Researcher: A phenylalanine sits on a strand beside a helix in our target, small ubiquitin-related modifier 2-A-like isoform X1 from Myzus persicae. The binder is a nanobody, and numbering runs sequentially along each chain.

Target: MDVRVAPEPGSPITLTVMGPGEYCTQFRMKNTCQFKKLMIAYSNVTRLILESLRFQFEGDIINETDTPYSKNLSDGDMIKVFQPMD

Starting nanobody: EVQLVESGGGLVQAGGFLRLSCELRGSTSSDYNTAWFRQAPGKEREFVAGMFDDGISVEFVKGRFTISRDNAKSTVYLQMSSLKPEDTAIYFCARPDSTRGKLSESAMDYWGRGTQVTVSS

Computed backbone of the complex, before any changes:
Amino acid sequence: MDVRVAPEPGSPITLTVMGPGEYCTQFRMKNTCQFKKLMIAYSNVTRLILESLRFQFEGDIINETDTPYSKNLSDGDMIKVFQPMD
Amino acid sequence: EVQLVESGGGLVQAGGFLRLSCELRGSTSSDYNTAWFRQAPGKEREFVAGMFDDGISVEFVKGRFTISRDNAKSTVYLQMSSLKPEDTAIYFCARPDSTRGKLSESAMDYWGRGTQVTVSS
Repeated sequence: MDVRVAPEPGSPITLTVMGPGEYCTQFRMKNTCQFKKLMIAYSNVTRLILESLRFQFEGDIINETDTPYSKNLSDGDMIKVFQPMD
Repeated sequence: EVQLVESGGGLVQAGGFLRLSCELRGSTSSDYNTAWFRQAPGKEREFVAGMFDDGISVEFVKGRFTISRDNAKSTVYLQMSSLKPEDTAIYFCARPDSTRGKLSESAMDYWGRGTQVTVSS
């Protein structure tokens, strides 16, 4: 176990989502909440088409059924959003 | 019957702080999505921050604004810090009449009258 204390399931987490056009949004959610809601919210508030977006953490694709807990995200981590080429 | 009442706006110097309140009146449900929008003169209304019925929040303003909720008072707050002149606008709160997971302007069914925030340099 590393020196950091792993958060318990259900703990609050703040994540930064960095997308196209230099928009930076912050999400506060439980670490057991599926990313589906974050992805829908991001699409909704940016007015980008959800199906055109890919969400990634440290080079790994995030699936809508993943959670911050299952992907071992920590408070303050950054999720990058990409639109595939044209 | 449902009414949203904003308060807490005013004139503040750049770098200052304000806390806006959005009180829900005339409804028995407190667990709807709530969002804050703002409209500067001559511009379209834009999303500022929102909170889902389950407490997930989202914000655009680089951590300067924080949305929170007090269910006992049926009130949602927008804590504004490090205010800049470009934050000058009328701030509106809004709620949909369902919990369909959307925070967009087009999804909102109930709107407050707005509260003016003016940030001087």

Modeller: The structures and binding changes here all come from prediction, with nothing measured at the bench. The starting nanobody has no reliable placement on the target.

Researcher: What comes of changing the binder's glutamate 59 to aspartate in CDR2 and leucine 103 to glycine in CDR3?

Modeller: Computed binding goes down. One side chain shortens and the other disappears, but neither design docks convincingly, so contacts cannot explain it.

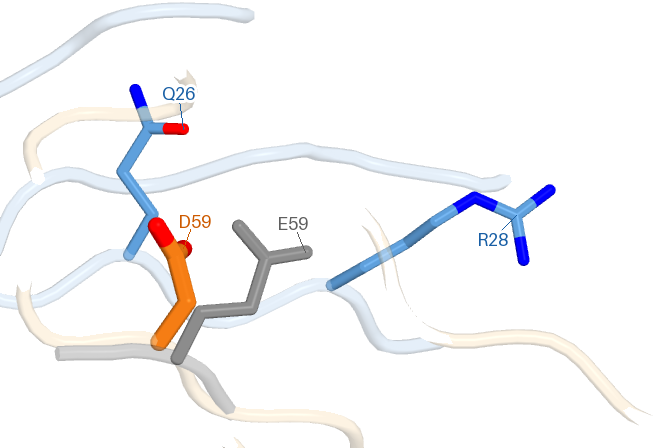
Glutamate 59 to aspartate near target Gln26 and Arg28, with the old side chain gray, the new orange and target residues blue. Throughout, dashed lines are the polar contacts of just the one model drawn; only those that persist from model to model count as bonds in the text.

Researcher: And aspartate 54 to glutamate, in CDR2?

Modeller: Down goes computed binding. The same charge on a longer side chain leaves the placement uncertain.

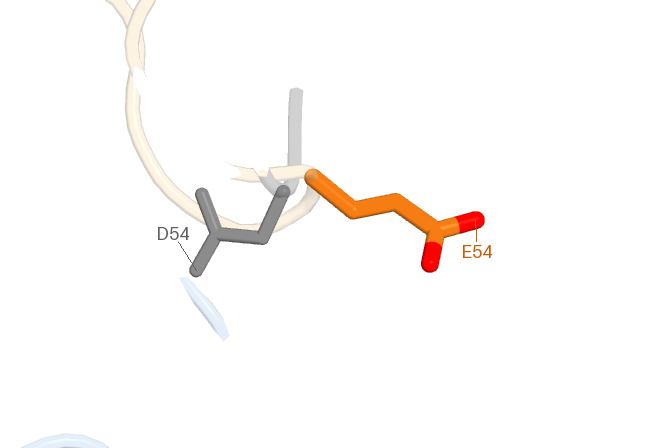
Aspartate 54 to glutamate, with the old binder laid onto the new pose and no target residue close enough to draw.

Researcher: What about isoleucine 56 to arginine, valine 58 to tyrosine, glutamate 59 to aspartate and glycine 101 to asparagine?

Modeller: Together they lower computed binding. CDR2 trades aliphatic groups for larger, more polar ones, but the pose stays unresolved and no substitution can be singled out.

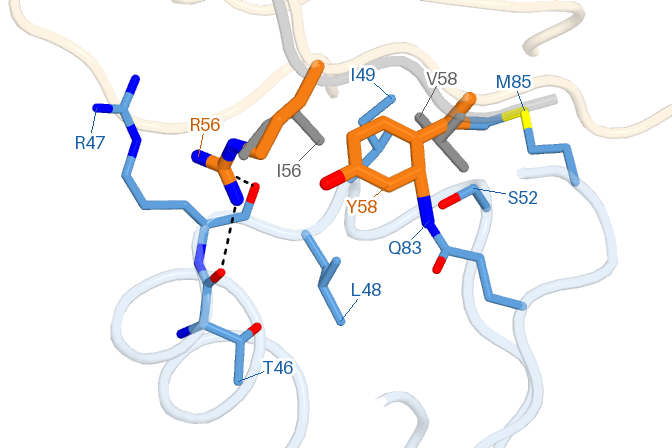
Isoleucine 56 to arginine and valine 58 to tyrosine, old binder overlaid on the new pose, near target Thr46, Arg47 and Leu48.

Researcher: Glycine 55 to arginine?

Modeller: Computed binding falls. CDR2 gains a positive charge and may lose flexibility, though no trustworthy interface shows whether either matters.

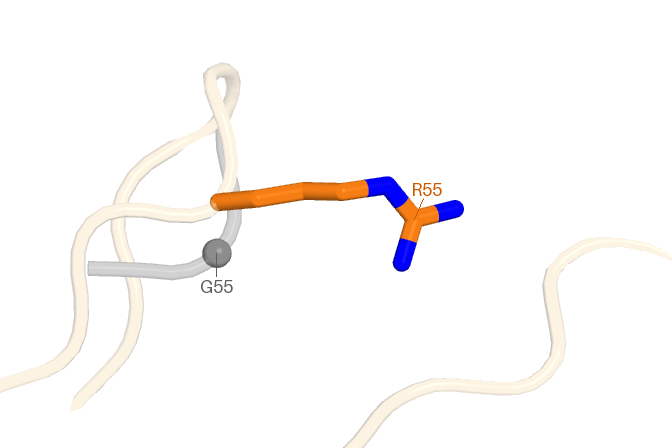
Glycine 55 to arginine, with no target residue close enough to draw.

Researcher: How does valine 58 to threonine fare?

Modeller: This candidate's computed binding goes down. A hydroxyl replaces a methyl at similar size, and the nanobody remains unplaced.

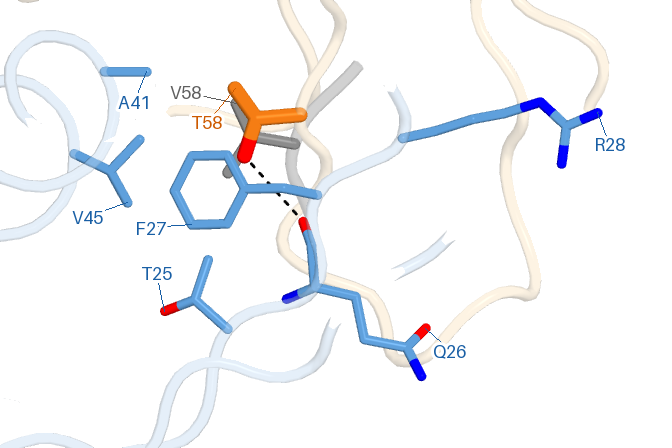
Valine 58 to threonine near target Thr25, Phe27 and Val45.

Researcher: Suppose we combine phenylalanine 52 to aspartate, serine 57 to aspartate, valine 58 to tyrosine and glutamate 105 to aspartate?

Modeller: Computed binding drops. CDR2 becomes more acidic, with no dependable contacts to interpret. The starting sequence is still the running best.

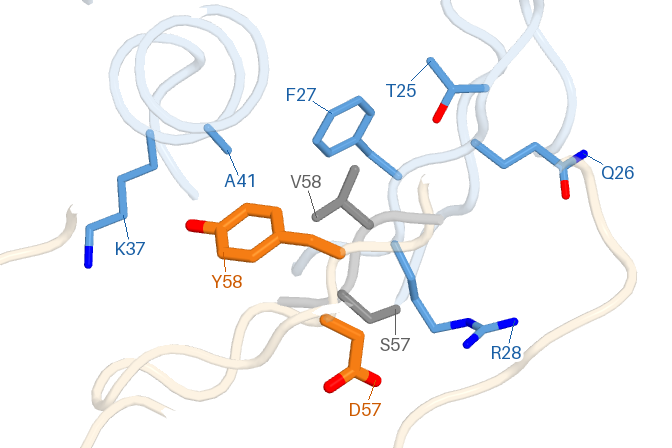
Valine 58 to tyrosine and serine 57 to aspartate near target Phe27, Arg28 and Lys37.

Researcher: What does isoleucine 56 to leucine do?

Modeller: Computed binding goes up, making this the running best. The nanobody now has a credible pose, with its Leu56 against the target's strand residues Phe27 and Met29 and helix residue Lys37. Leucine branches farther from the backbone than isoleucine, which may fit it better between strand and helix.

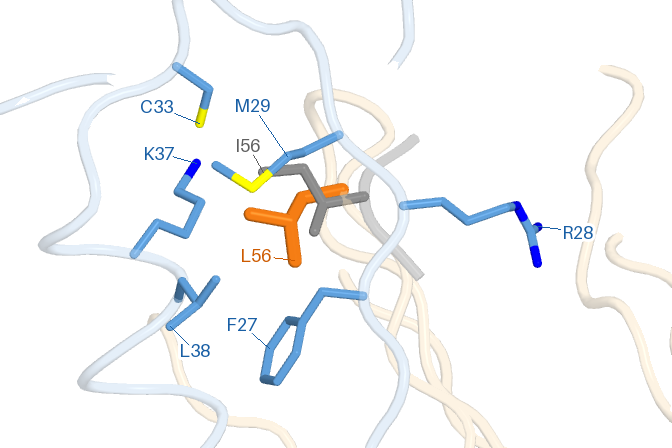
Isoleucine 56 to leucine near target Phe27, Met29 and Lys37.

Researcher: From there, leucine 56 to methionine with leucine 103 to threonine?

Modeller: Computed binding holds about level, so both leucines stay. Met56, also unbranched near the backbone, meets the same target residues. Position 103 loses its backbone hydrogen bond to target Asn44 and only grazes the helix. New backbone bonds, from binder Gly63 to target Gln26 and binder Gly101 to Asn44, may compensate.

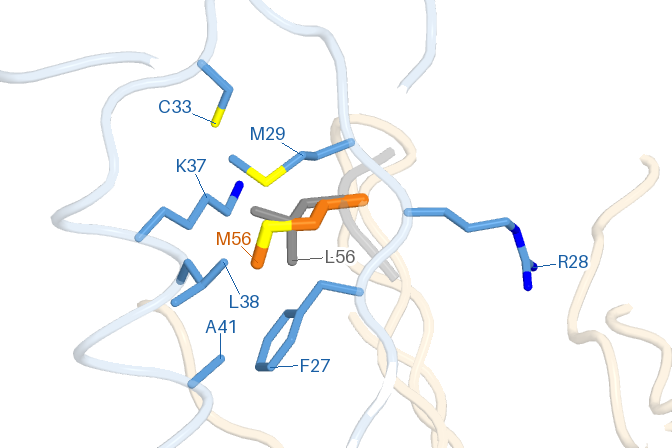
Leucine 56 to methionine near target Phe27, Met29 and Lys37.

Researcher: And glycine 101 to histidine, in CDR3?

Modeller: It leaves computed binding essentially unchanged and is not kept. Gly101 brushes target Ile40 and Asn44, while histidine brushes only Ile40, so the ring seems to add little.

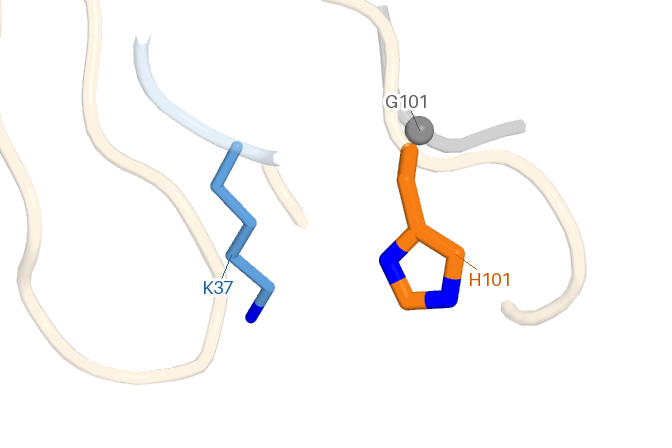
Glycine 101 to histidine near target Lys37.

Researcher: Take phenylalanine 52 to leucine, aspartate 54 to glycine, valine 58 to leucine and leucine 103 to valine.

Modeller: Computed binding goes down sharply, and the pose becomes unreliable. In the running best, binder Phe52 rests against target Lys37 and Ala41, Asp54 forms a salt bridge with Lys37, Val58 lies against Phe27, and Leu103's backbone bonds to Asn44. Removing the charge that pairs with Lys37 is a plausible cause, but it is not isolated.

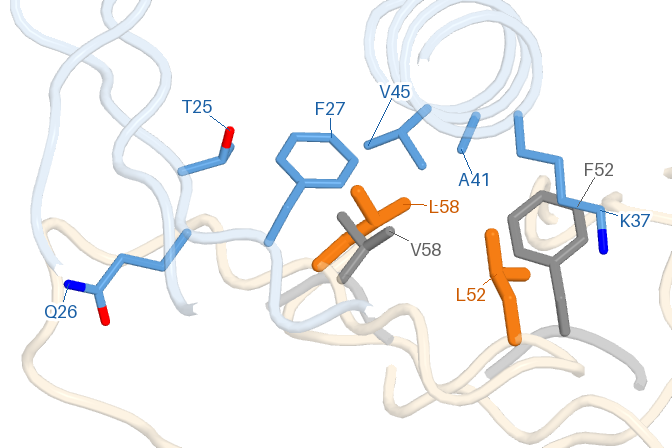
Valine 58 to leucine and phenylalanine 52 to leucine near target Phe27, Lys37 and Ala41.

Researcher: What of valine 58 to glycine with glutamate 59 to aspartate?

Modeller: There is a steep fall in computed binding, and the placement is lost. Glycine has no side chain to cover target Phe27, and may loosen the backbone. Binder Glu59 pairs backbones with target Gln26 and forms a salt bridge with Arg28, which the shorter aspartate may struggle to reach. Either substitution could contribute.

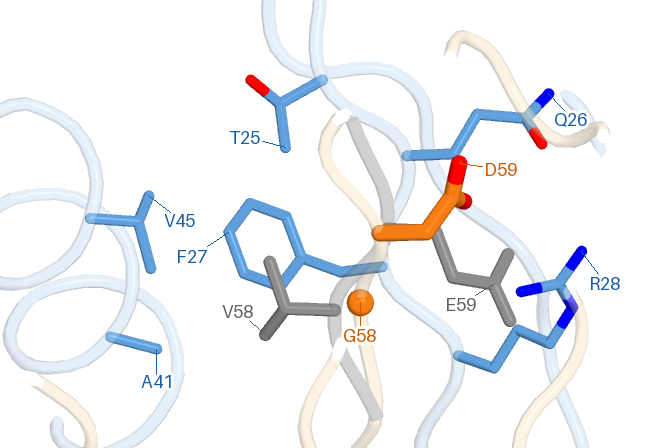
Glutamate 59 to aspartate and valine 58 to glycine near target Gln26, Phe27 and Arg28.

Researcher: Glutamate 59 to serine, with serine 104 to glycine?

Modeller: Computed binding hardly moves, and the running best stands. Ser59 keeps the backbone bond to target Gln26 but loses the Arg28 salt bridge, and binder Ser57 and Ile67 also lose hydrogen bonds to Arg28. Gly104 replaces packing against target Asn44 with a backbone bond. The salt bridge thus looks dispensable here, which casts more suspicion on Gly58 in the previous candidate.

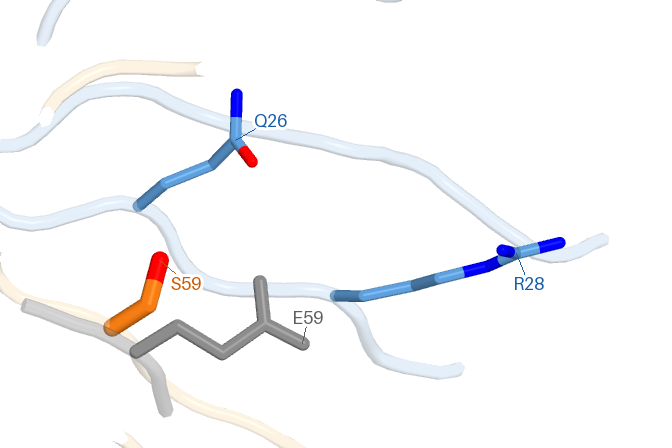
Glutamate 59 to serine near target Gln26 and Arg28.

Researcher: How about glycine 101 to glutamine and lysine 102 to asparagine?

Modeller: The pair raises computed binding and becomes the running best. Binder Lys102 simply leans on target Asn44, whereas Asn102 hydrogen-bonds to it, as amides readily do with each other. Gln101 adds light contact with target Lys37. The new bond may explain the gain, but the substitutions come together.

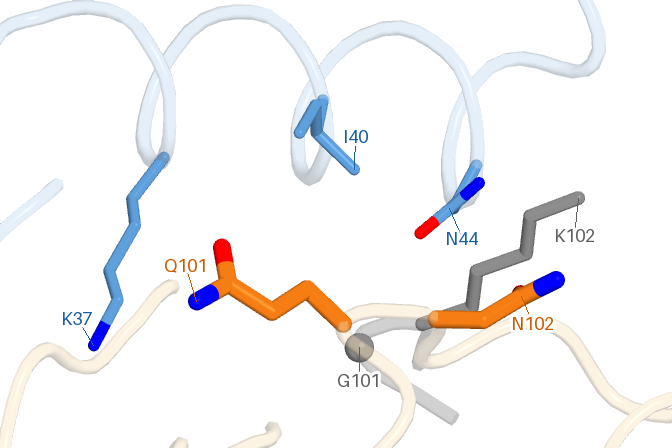
Glycine 101 to glutamine and lysine 102 to asparagine near target Lys37, Ile40 and Asn44.

Researcher: And the binder's asparagine 33 to aspartate, in CDR1?

Modeller: Up goes computed binding, and Asp33 is carried forward. Neither residue touches the target consistently, so contacts do not explain the gain.

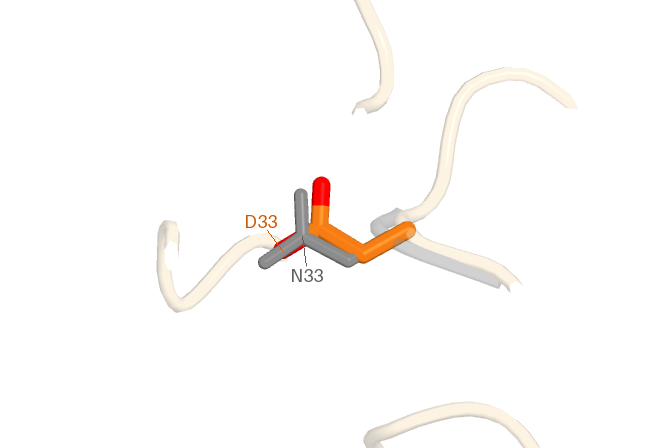
Asparagine 33 to aspartate, with no target residue close enough to draw.

Researcher: What happens with leucine 56 to phenylalanine, valine 58 to alanine, serine 104 to threonine and glutamate 105 to leucine?

Modeller: Computed binding plunges. Phe56 reaches farther, to target Leu38 and Ala41, but Ala58 loses the contact valine now makes with Thr25, and Leu105 gives up a salt bridge to target Arg47. Thr104 still lies against Asn44. Binder Phe52 loses Ala41, Asp54 its packing against Lys37, and Leu103 its bond to Asn44. The bulky ring may displace its neighbors, though blame cannot be apportioned.

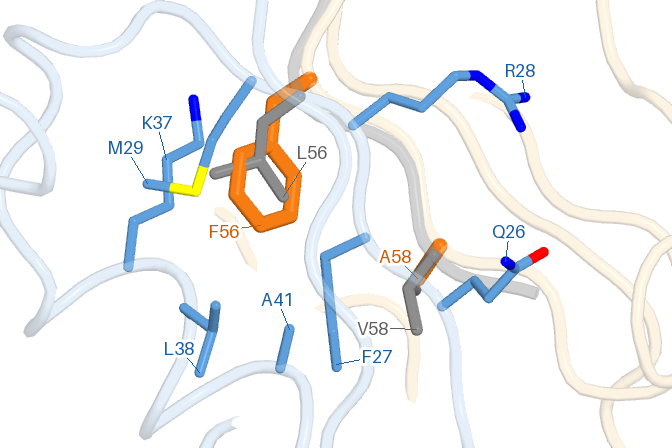
Leucine 56 to phenylalanine and valine 58 to alanine near target Phe27, Leu38 and Ala41.

Researcher: Serine 57 to threonine, with glutamine 101 to leucine?

Modeller: Computed binding goes down. Thr57 retains the backbone pairing with target Arg28 and adds packing. Gln101 hydrogen-bonds to target Lys37 in the running best, while leucine can only rest against Lys37 and Ile40. A nonpolar group beside that charge may be the cost.

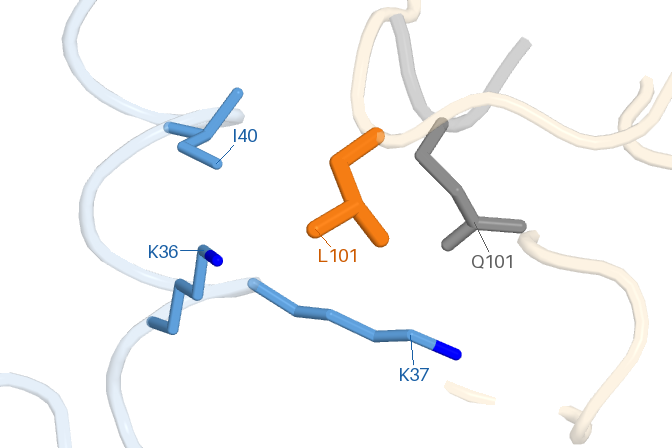
Glutamine 101 to leucine near target Lys36, Lys37 and Ile40.

Researcher: And threonine 34 to valine, phenylalanine 52 to leucine, serine 57 to threonine and asparagine 102 to serine?

Modeller: Computed binding rises, and all are kept. Thr57 adds packing and another hydrogen bond to target Arg28. Ser102 preserves the bond to target Asn44, binder Ser104 gains one, and Leu103 now meets target Val45. Leu52 only skims Lys37, and position 34 stays without lasting contact. No substitution earns sole credit. Gln101 loses its Lys37 bond, so that bond appears inessential.

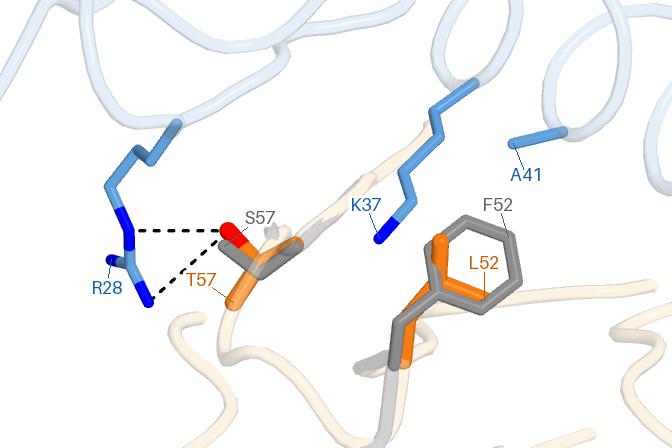
Serine 57 to threonine and phenylalanine 52 to leucine near target Arg28, Lys37 and Ala41.

Researcher: Which design is best overall?

Modeller: That last candidate, carrying Asp33, Val34, Leu52, Leu56, Thr57, Gln101 and Ser102. Its computed binding is far above the start's, and its interface is confidently predicted.

Its sequence is: EVQLVESGGGLVQAGGFLRLSCELRGSTSSDYDVAWFRQAPGKEREFVAGMLDDGLTVEFVKGRFTISRDNAKSTVYLQMSSLKPEDTAIYFCARPDSTRQSLSESAMDYWGRGTQVTVSS

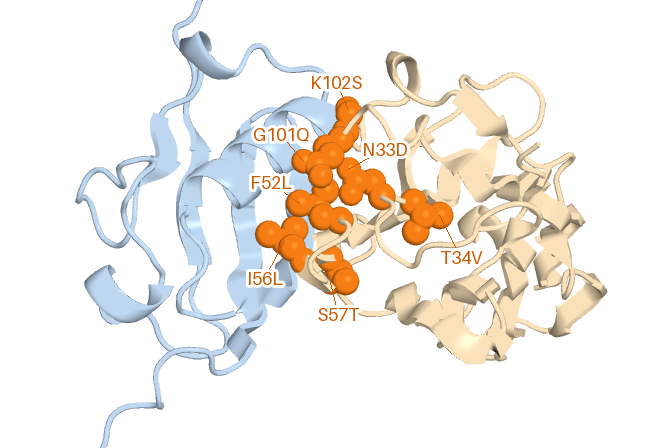
The final complex, with target pale blue, binder pale orange and side chains that differ from the start as orange spheres.

Researcher: What does this target want from a binder?

Modeller: The predictions favor nonpolar cover between strand and helix. Binder Leu56 covers target Phe27, Met29 and Lys37, with methionine apparently tolerated, and Val58 covers Thr25, Phe27 and Val45. From the framework, Phe47 meets target Val45, and Phe60 meets Tyr23, Thr25, Val45 and Thr46.

Around this, they favor backbone pairing from binder 57 and 59 to target Arg28 and Gln26, an aspartate at 54 facing Lys37, and small polar side chains at 102 and 104 bonding to Asn44, helped by the backbone of 103. Asp33 is favored for unclear reasons.

They disfavor isoleucine at 56. More tentatively, since these come in combinations, they argue against an aromatic ring at 56, shrinking Val58, leucine at 101, and removing the acids at 54 and 105.